The binder covered a surface of helices, strands and loops on a barstar (barnase inhibitor) domain-containing protein from Sphingomonadaceae, where acidic side chains lay among aromatic and aliphatic ones. The starting design was a 90-residue helical minibinder. All structures and outcomes here were computed, and none was measured.

Target: MKKDYEPLLSAGRHEMTIGDFETQFVVGLGGSSRSTIWQEFKTSVLQPLKQYQIPCELWLDGSFITKCPEPDDIDGSLMVLSEVIDNLDEDAFSYLKKFDDYNPGFDKCLDLFLCQLYPKAHPLHGGDNDPDGWAWQWSRERNSSWLKGFVVIPFR

Starting binder: SEEELLKALKDLKDEAQEKVKRDPTDAMKKFYRLINSLYVDAYYYVNGLKRAPSKEELRKKAEKIYEKFKDDPDLQKMIEKLKKVIEILN

Predicted starting complex, target first:
């Protein structure tokens, strides 16, 4: 088997768990920057999402999921249904808005953005987010012009 | 005007989205995501929706995007359009 990482990922969506991602892209690829970035990601992203019980998907791409030996950051988007956001309490909402703003409180190694997903009837529906991930049925709206794969981690 | 703001941001967002489809570099994807986020915030602001940002918050967000990308040679046309958005937000 000569194939590199799938992350080297074929074009399109590659769904996996948090544990699978860590095994494949943190432990499997190694390097001190990945380990450091991953620890910050767990502390600043995964733990608060669990604490606030925010159902979402994490869409990850960029050099972190490539053969890059020392990536500078983890890059991606936090995909959240607008219905979920509208029902968050103020502390949870304030936390999520950190993904919307440039926020020095997150370490510079976390380059993640909130994408609010709207149903078809909503005025903000219509490809106003990442073209590959918007609408409440995020997975079915894939653009056939994917140039490389990306990772999707369902988070509940 | 608020209509002028939303139209300018919608046009900029659509241009960025089209550019990502043709040339999905990491910089272009990031720029599009930030412009889309700004457009959503502007929509909430103009329509007086719950949890809308203030005009000042919108302007600061637009300025942060400008500072991040102002020197990218592939984005200069869109950066000029972002400058006009910032002027509307003054």
């Amino acid at each position: 088997m000569k194939k590199d990482y799938e992350p080297l990922l074929s074009a399109g969506r590659h769904e996996m768990t948090i544990g699978d991602f860590e095994t494949q892209f943190v432990v499997g690829l190694g390097g001190s920057s990945r380990s450091t970035i991953w620890q910050e990601f767990k502390t600043s992203v995964l733990q608060p999402l669990k604490q606030y019980q925010i159902p979402c998907e994490l869409w990850l791409d960029g050099s972190f999921i490539t053969k890059c030996p020392e990536p500078d950051d983890i890059d991606g988007s936090l995909m959240v249904l607008s219905e979920v956001i509208d029902n968050l309490d103020e502390d949870a909402f304030s936390y999520l808005k950190k993904f919307d703003d440039y926020n020095p409180g997150f370490d510079k190694c976390l380059d993640l953005f909130l994408c609010q997903l709207y149903p078809k009837a909503h005025p903000l529906h219509g490809g106003d987010n990442d073209p590959d991930g918007w609408a409440w049925q995020w997975s079915r709206e894939r653009n056939s012009s994917w140039l490389k794969g990306f990772v999707v981690i369902p988070f509940r | 005007s608020e209509e002028e703001l939303l139209k300018a941001l919608k046009d900029l967002k659509d241009e960025a989205q089209e550019k990502v489809k043709r040339d999905p570099t990491d910089a272009m994807k990031k720029f599009y995501r930030l412009i889309n986020s700004l457009y959503v915030d502007a929509y909430y602001y103009v329509n007086g929706l719950k949890r809308a940002p203030s005009k000042e918050e919108l302007r600061k967000k637009a300025e942060k995007i400008y500072e991040k990308f102002k020197d990218d040679p592939d984005l200069q046309k869109m950066i000029e359009k972002l400058k006009k958005v910032i002027e509307i937000l003054n």

Each round made swaps in the reference, the best binder up to that point.

## Round 1: K13F, Q17W, L34F

In the binder's first helix, K13 had no steady contact and Q17 grazed target G127, while L34 in the second helix rested against target F113. The triple swap scored level with the reference and was dropped. The pose shifted, with F13 brushing G126 and G127, W17 lying against G127 and G133, and F34 against D101 and Y102. Contacts lost elsewhere may have offset these.

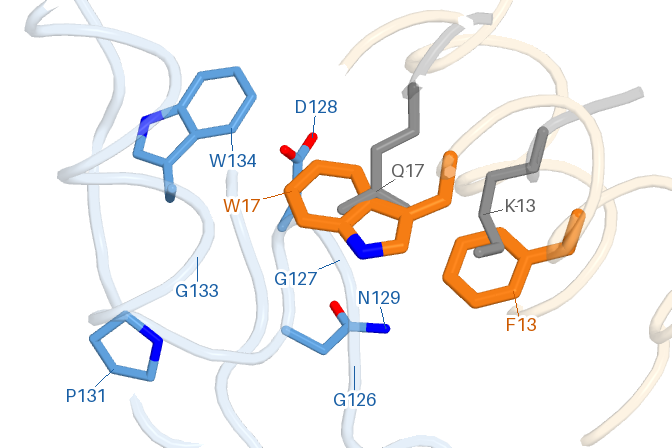
Q17W and K13F near target G126, G127 and G133, with old side chains gray, new ones orange and target residues blue. Throughout, dashed lines are the polar contacts of just the one model drawn; the text counts only contacts that most of the models share.

## Round 2: K13V

Binder K13, with no lasting hold on the target, became valine. This was a predicted gain and became the reference. V13 made no steady contact either. Binder R33 gained a salt bridge to target D128 and binder K61 lost one to D101, but the contacts did not clearly explain the improvement.

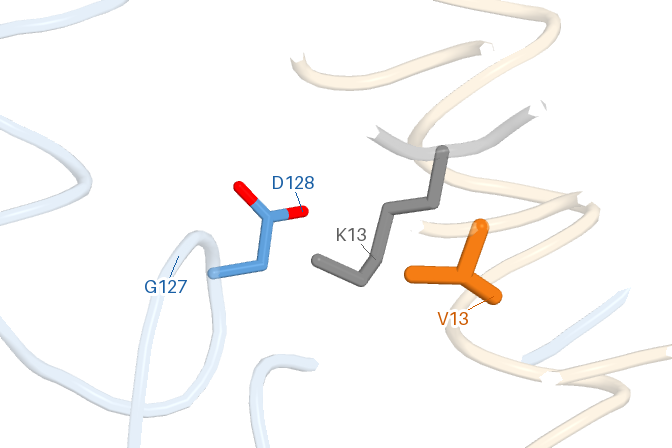
K13V with target G127 and D128.

## Round 3: K61H

K61, on the binder's third helix, formed a salt bridge with target D100 and sat near the like charge of K97. With histidine there, the design scored below the reference. H61 leaned on target Y102 instead, and binder R33 lost its hydrogen bond to S77. The shorter, mostly neutral side chain probably suited this acidic patch less well.

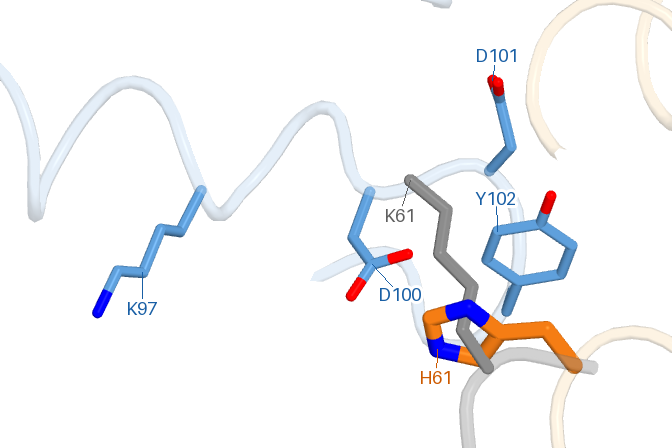
K61H among target K97, D100, D101 and Y102.

## Round 4: R33F, K61H

K61H, at the D100 salt bridge, was paired with a swap of R33 in the binder's second helix. That arginine hydrogen-bonded to target S77, paired with D128 and lay against F113 and W138. The predicted loss was large. F33 met F113 and W134 but made no polar bonds, and H61 only skimmed Y102. Since K61H alone cost less, losing the arginine probably added to the damage.

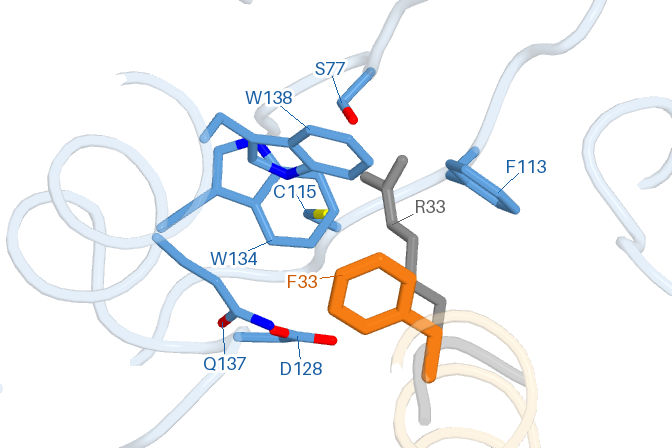
R33F near target S77, F113, D128, W134 and W138.

## Round 5: R51A

From a binder loop, R51 hydrogen-bonded to the backbone of target I85 and L88, formed a salt bridge with E90 and rested on F93. Its alanine replacement scored far below the reference. A51 had no steady contact. This single swap marked the arginine as a likely anchor, supplying reach, charge and hydrogen-bond donors together.

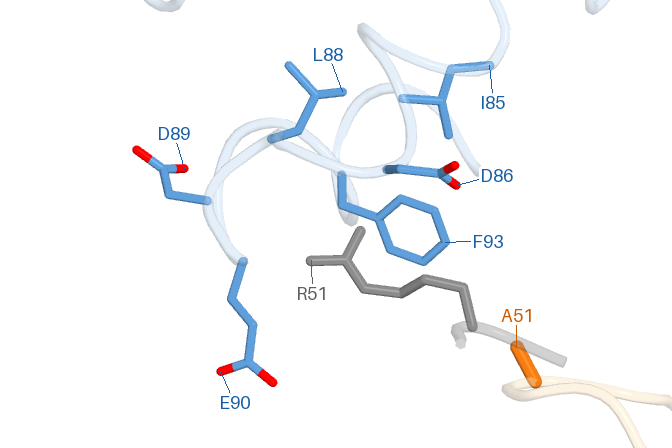
R51A beside target I85, L88, E90 and F93.

## Round 6: V40R, Y44E

Binder V40 and Y44, both on the second helix, touched target L124, and Y44 also hydrogen-bonded to Y118. A predicted loss followed the double swap. R40 reached D100, Q116, Y118 and L124 but came near positive K97, while E44 hardly met Y118. Charges may have been a poor fit around the leucine, though neither swap was tested alone.

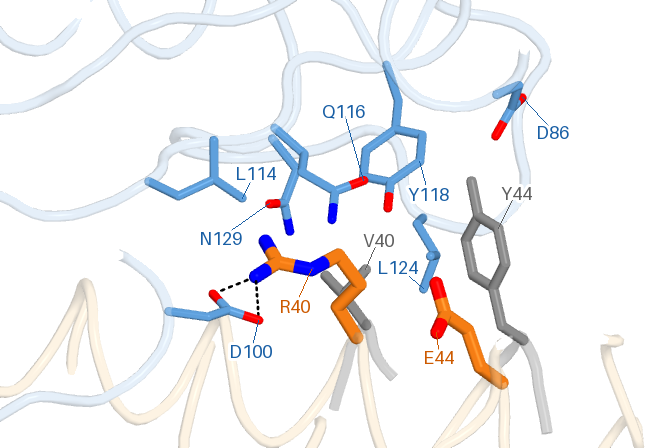
V40R and Y44E around target D100, Q116, Y118 and L124.

## Round 7: S37K, Y44N

Binder S37, midway along the second helix, hydrogen-bonded to target D100, and Y44 engaged Y118 and L124. Swapping both put the design below the reference. K37 paired with target D101 and bonded to the L114 backbone, while N44 lost steady contact. Binder R33 also gave up its bonds to S77 and D128, a rearrangement that may have outweighed the lysine's new contacts.

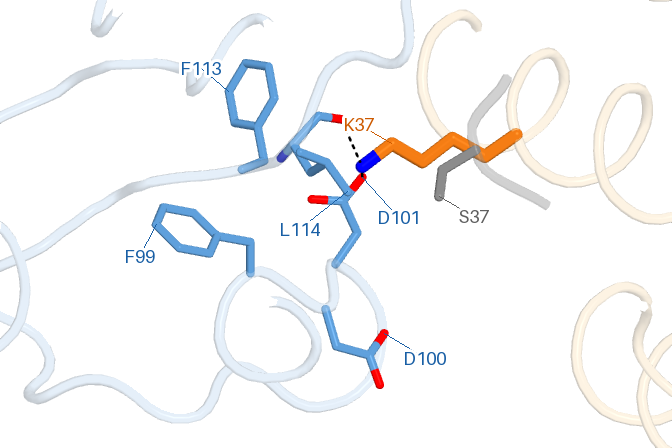
S37K near target D100, D101 and L114.

## Round 8: L34F, I65L, K68I

Binder L34 sat against target D101, Y102 and F113. On the third helix, I65 had no steady partner and K68 grazed Y102. The swaps brought no clear predicted change and were left behind. F34 kept the same neighbors, L65 stayed out of contact and I68 settled against Y102. Extra hydrophobic bulk here apparently offered little.

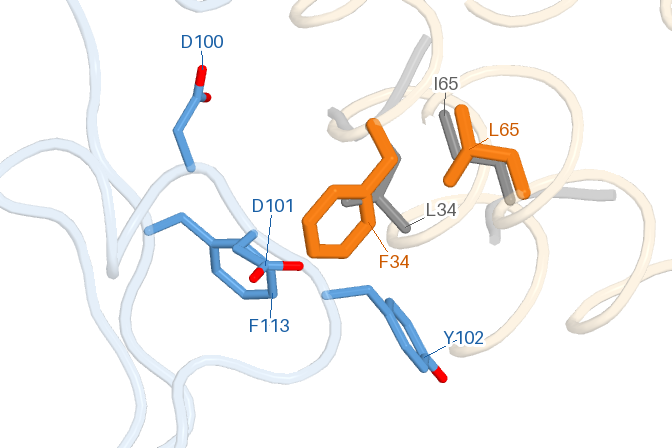
L34F and I65L near target D101, Y102 and F113.

## Round 9: P24D, S37K, D41Y

P24, in a binder loop, brushed target R142, and S37 hydrogen-bonded to D100. Binder D41 paired with target K97 but also lay close to negative D100. The combination scored above the reference and replaced it.

D24 formed a salt bridge with target R140. K37 now paired with D100, touched F113 and hydrogen-bonded to Q116 and the L114 backbone. Y41 lay against K97 and D100, hydrogen-bonding to both. Replacing an acid near D100 while adding a base plausibly improved the charge match. No swap was isolated, however, and S37K had also been part of the loss in round 7.

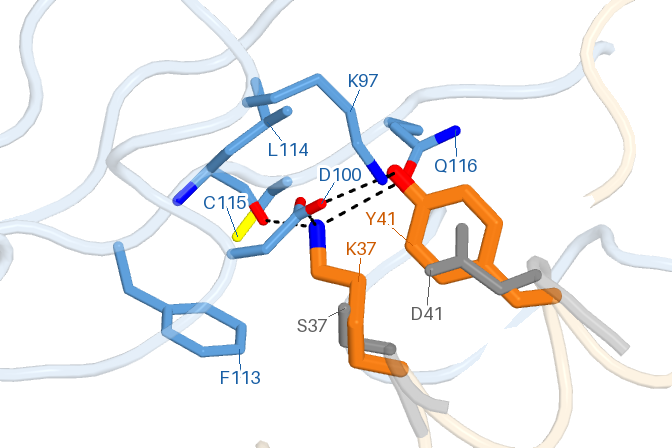
S37K and D41Y with target K97, D100, F113, L114 and Q116.

## Round 10: V20A

V20, on the binder's first helix, touched target Q137 and W138. Trimming it to alanine left the design about even with the reference, so valine stayed. A20 still reached W138, suggesting that the Q137 contact mattered little.

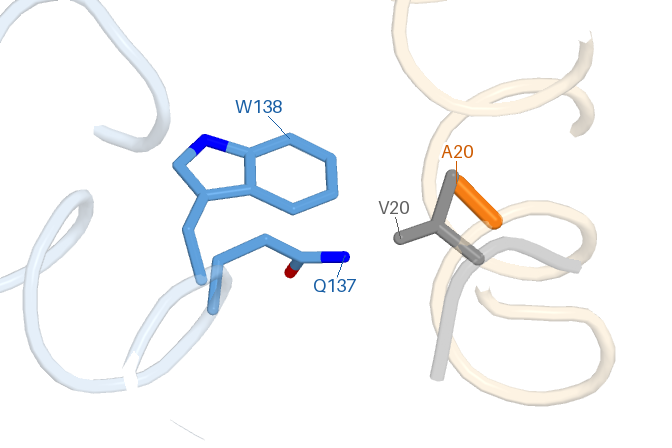
V20A beside target Q137 and W138.

## Round 11: Y32F, R33M, N36D

On the second helix, binder Y32 bonded to the backbone of target D128 and touched W138. R33 bonded to target S77, Y102 and D128, and N36 to N129. Together, the swaps produced a large predicted loss. F32 and D36 had no steady contacts, and M33 only nestled against Y102, F113 and W134. Stripping hydrogen-bond donors and adding an acid near D128 probably undid this polar network, although each swap's share was unknown.

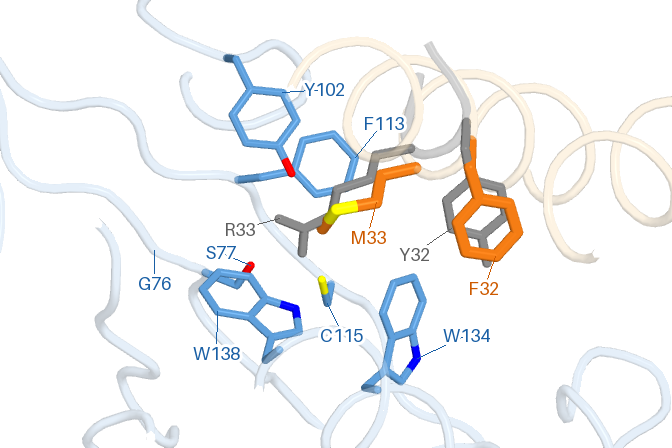
R33M and Y32F near target S77, Y102, F113, W134 and W138.

## Round 12: V40I, K61R

Binder V40 rested on target L124, and K61 by now only grazed D100. The pair scored above the reference and was carried forward. I40 covered Y118 as well as L124, and R61 restored the salt bridge to D100. Fuller hydrophobic packing, a longer-reaching positive charge or both could have accounted for the gain.

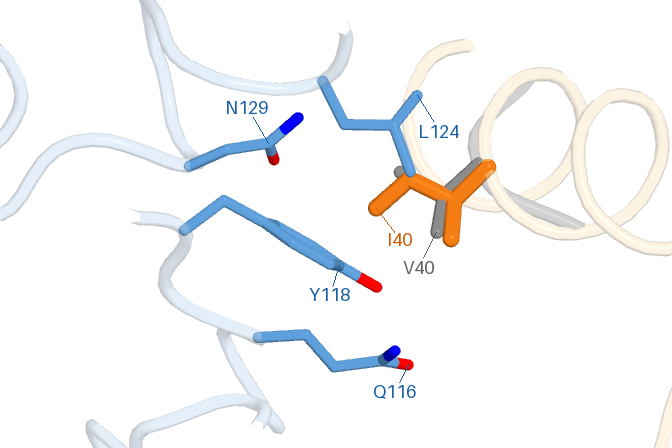
V40I next to target Y118 and L124.

## Round 13: Y44N, R61K

Binder Y44 engaged target Y118 and L124, and R61 paired with D100. With both swapped, the prediction hardly moved, and the reference stood. N44 had no steady contact and K61 just skimmed D100. Neither set of lost contacts seemed essential in this background.

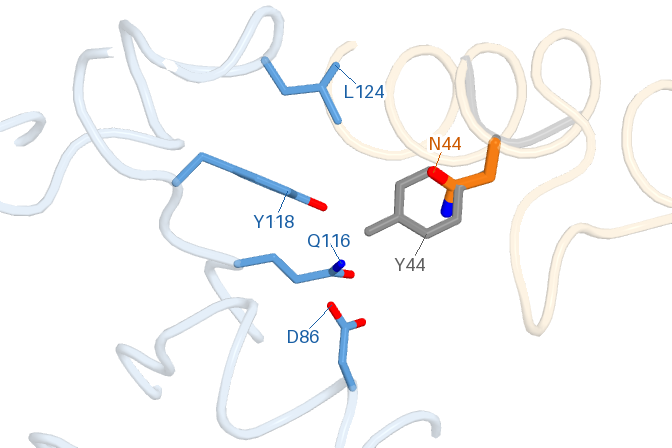
Y44N near target Y118 and L124.

## Round 14: N36E

Binder N36 hydrogen-bonded to target N129. Glutamate in its place gave a predicted loss. E36 bonded to the backbone of target D128 instead, bringing the negative side chains close together. Repulsion and the missing N129 bond were the likely causes, consistent with round 11, which also put an acid here.

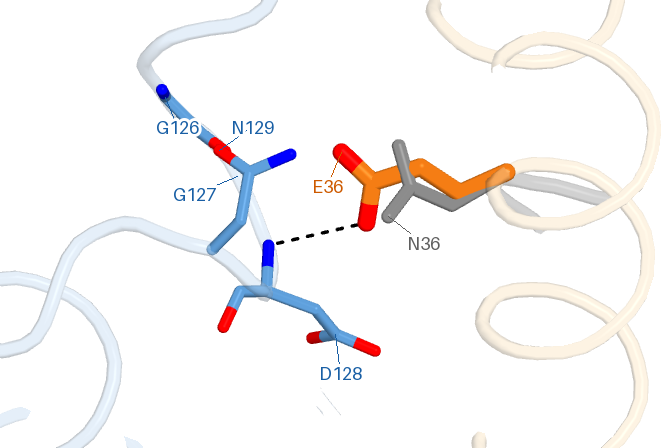
N36E beside target D128 and N129.

## Round 15: D24P, R61K

Binder D24 was by then only brushing target Q137 and R142, while R61 held its salt bridge to D100. Restoring the starting residues scored about the same as the reference, which was kept. P24 grazed R142 and K61 grazed D100. This suggested that the gains of rounds 9 and 12 rested more on binder positions 37, 40 and 41.

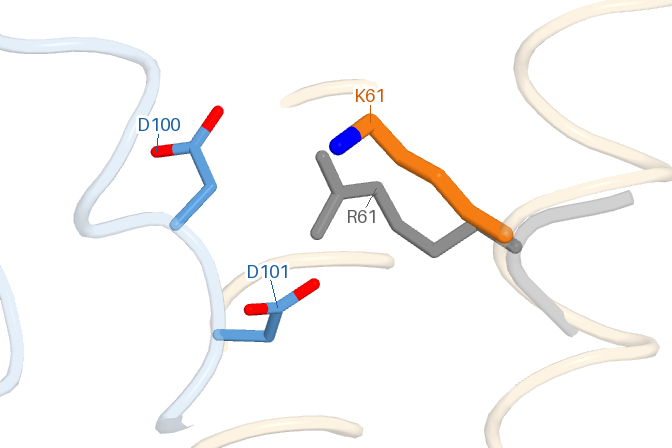
R61K near target D100 and D101.

## Round 16: Y44H

Binder Y44, hydrogen-bonded to target Y118 and lying against L124, became histidine. The result was a predicted tie, and tyrosine was retained. H44 made only glancing contact with Y118. As in round 13, the tyrosine appeared dispensable despite its contacts.

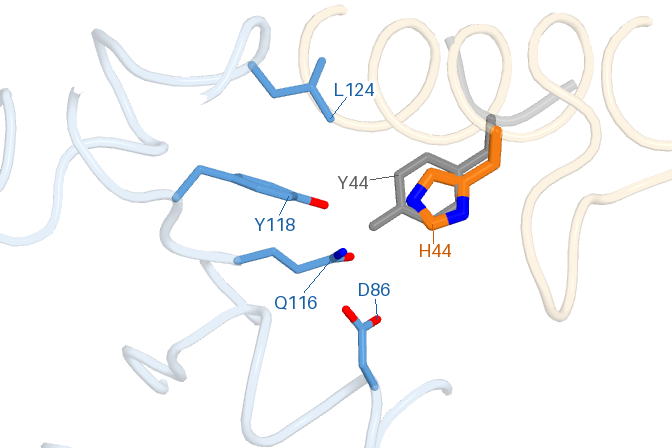
Y44H near target Y118 and L124.

## The overall best

The round 12 design, carrying K13V, P24D, S37K, V40I, D41Y and K61R, finished as the reference. It scored far above the start, with a confidently predicted interface.

Final binder: SEEELLKALKDLVDEAQEKVKRDDTDAMKKFYRLINKLYIYAYYYVNGLKRAPSKEELRKRAEKIYEKFKDDPDLQKMIEKLKKVIEILN

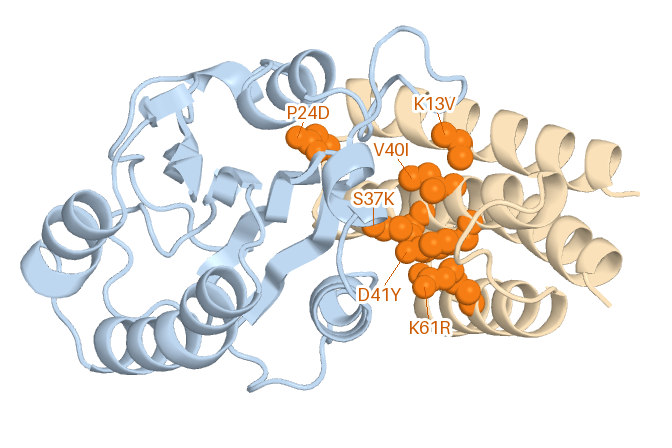
The final complex, with the target pale blue, the binder pale orange and side chains that differ from the start as orange spheres.

## What the target wanted

The predictions favored arginine at binder position 51, gripping target E90, F93 and the backbone of I85 and L88. They also favored arginine at 33, linking target S77, Y102 and D128 while lying against F113. Flanking it, binder Y32 and N36 supplied neutral hydrogen-bonding groups to the loop holding target D128 and N129.

Around target D100, the preferred combination was lysine at binder position 37, tyrosine at 41 and either arginine or lysine at 61. Target L124 was covered by hydrophobic side chains: binder Y39, I40 and Y43. Binder positions 20, 24, 34 and 44 tolerated some substitution, and valine was favored over lysine at 13 without an evident contact.

The predictions argued against shortening binder R51 to alanine, replacing R33 with a purely hydrophobic residue, placing an acid at 36 or histidine at 61, and introducing the charged pair R40 and E44 beside target L124.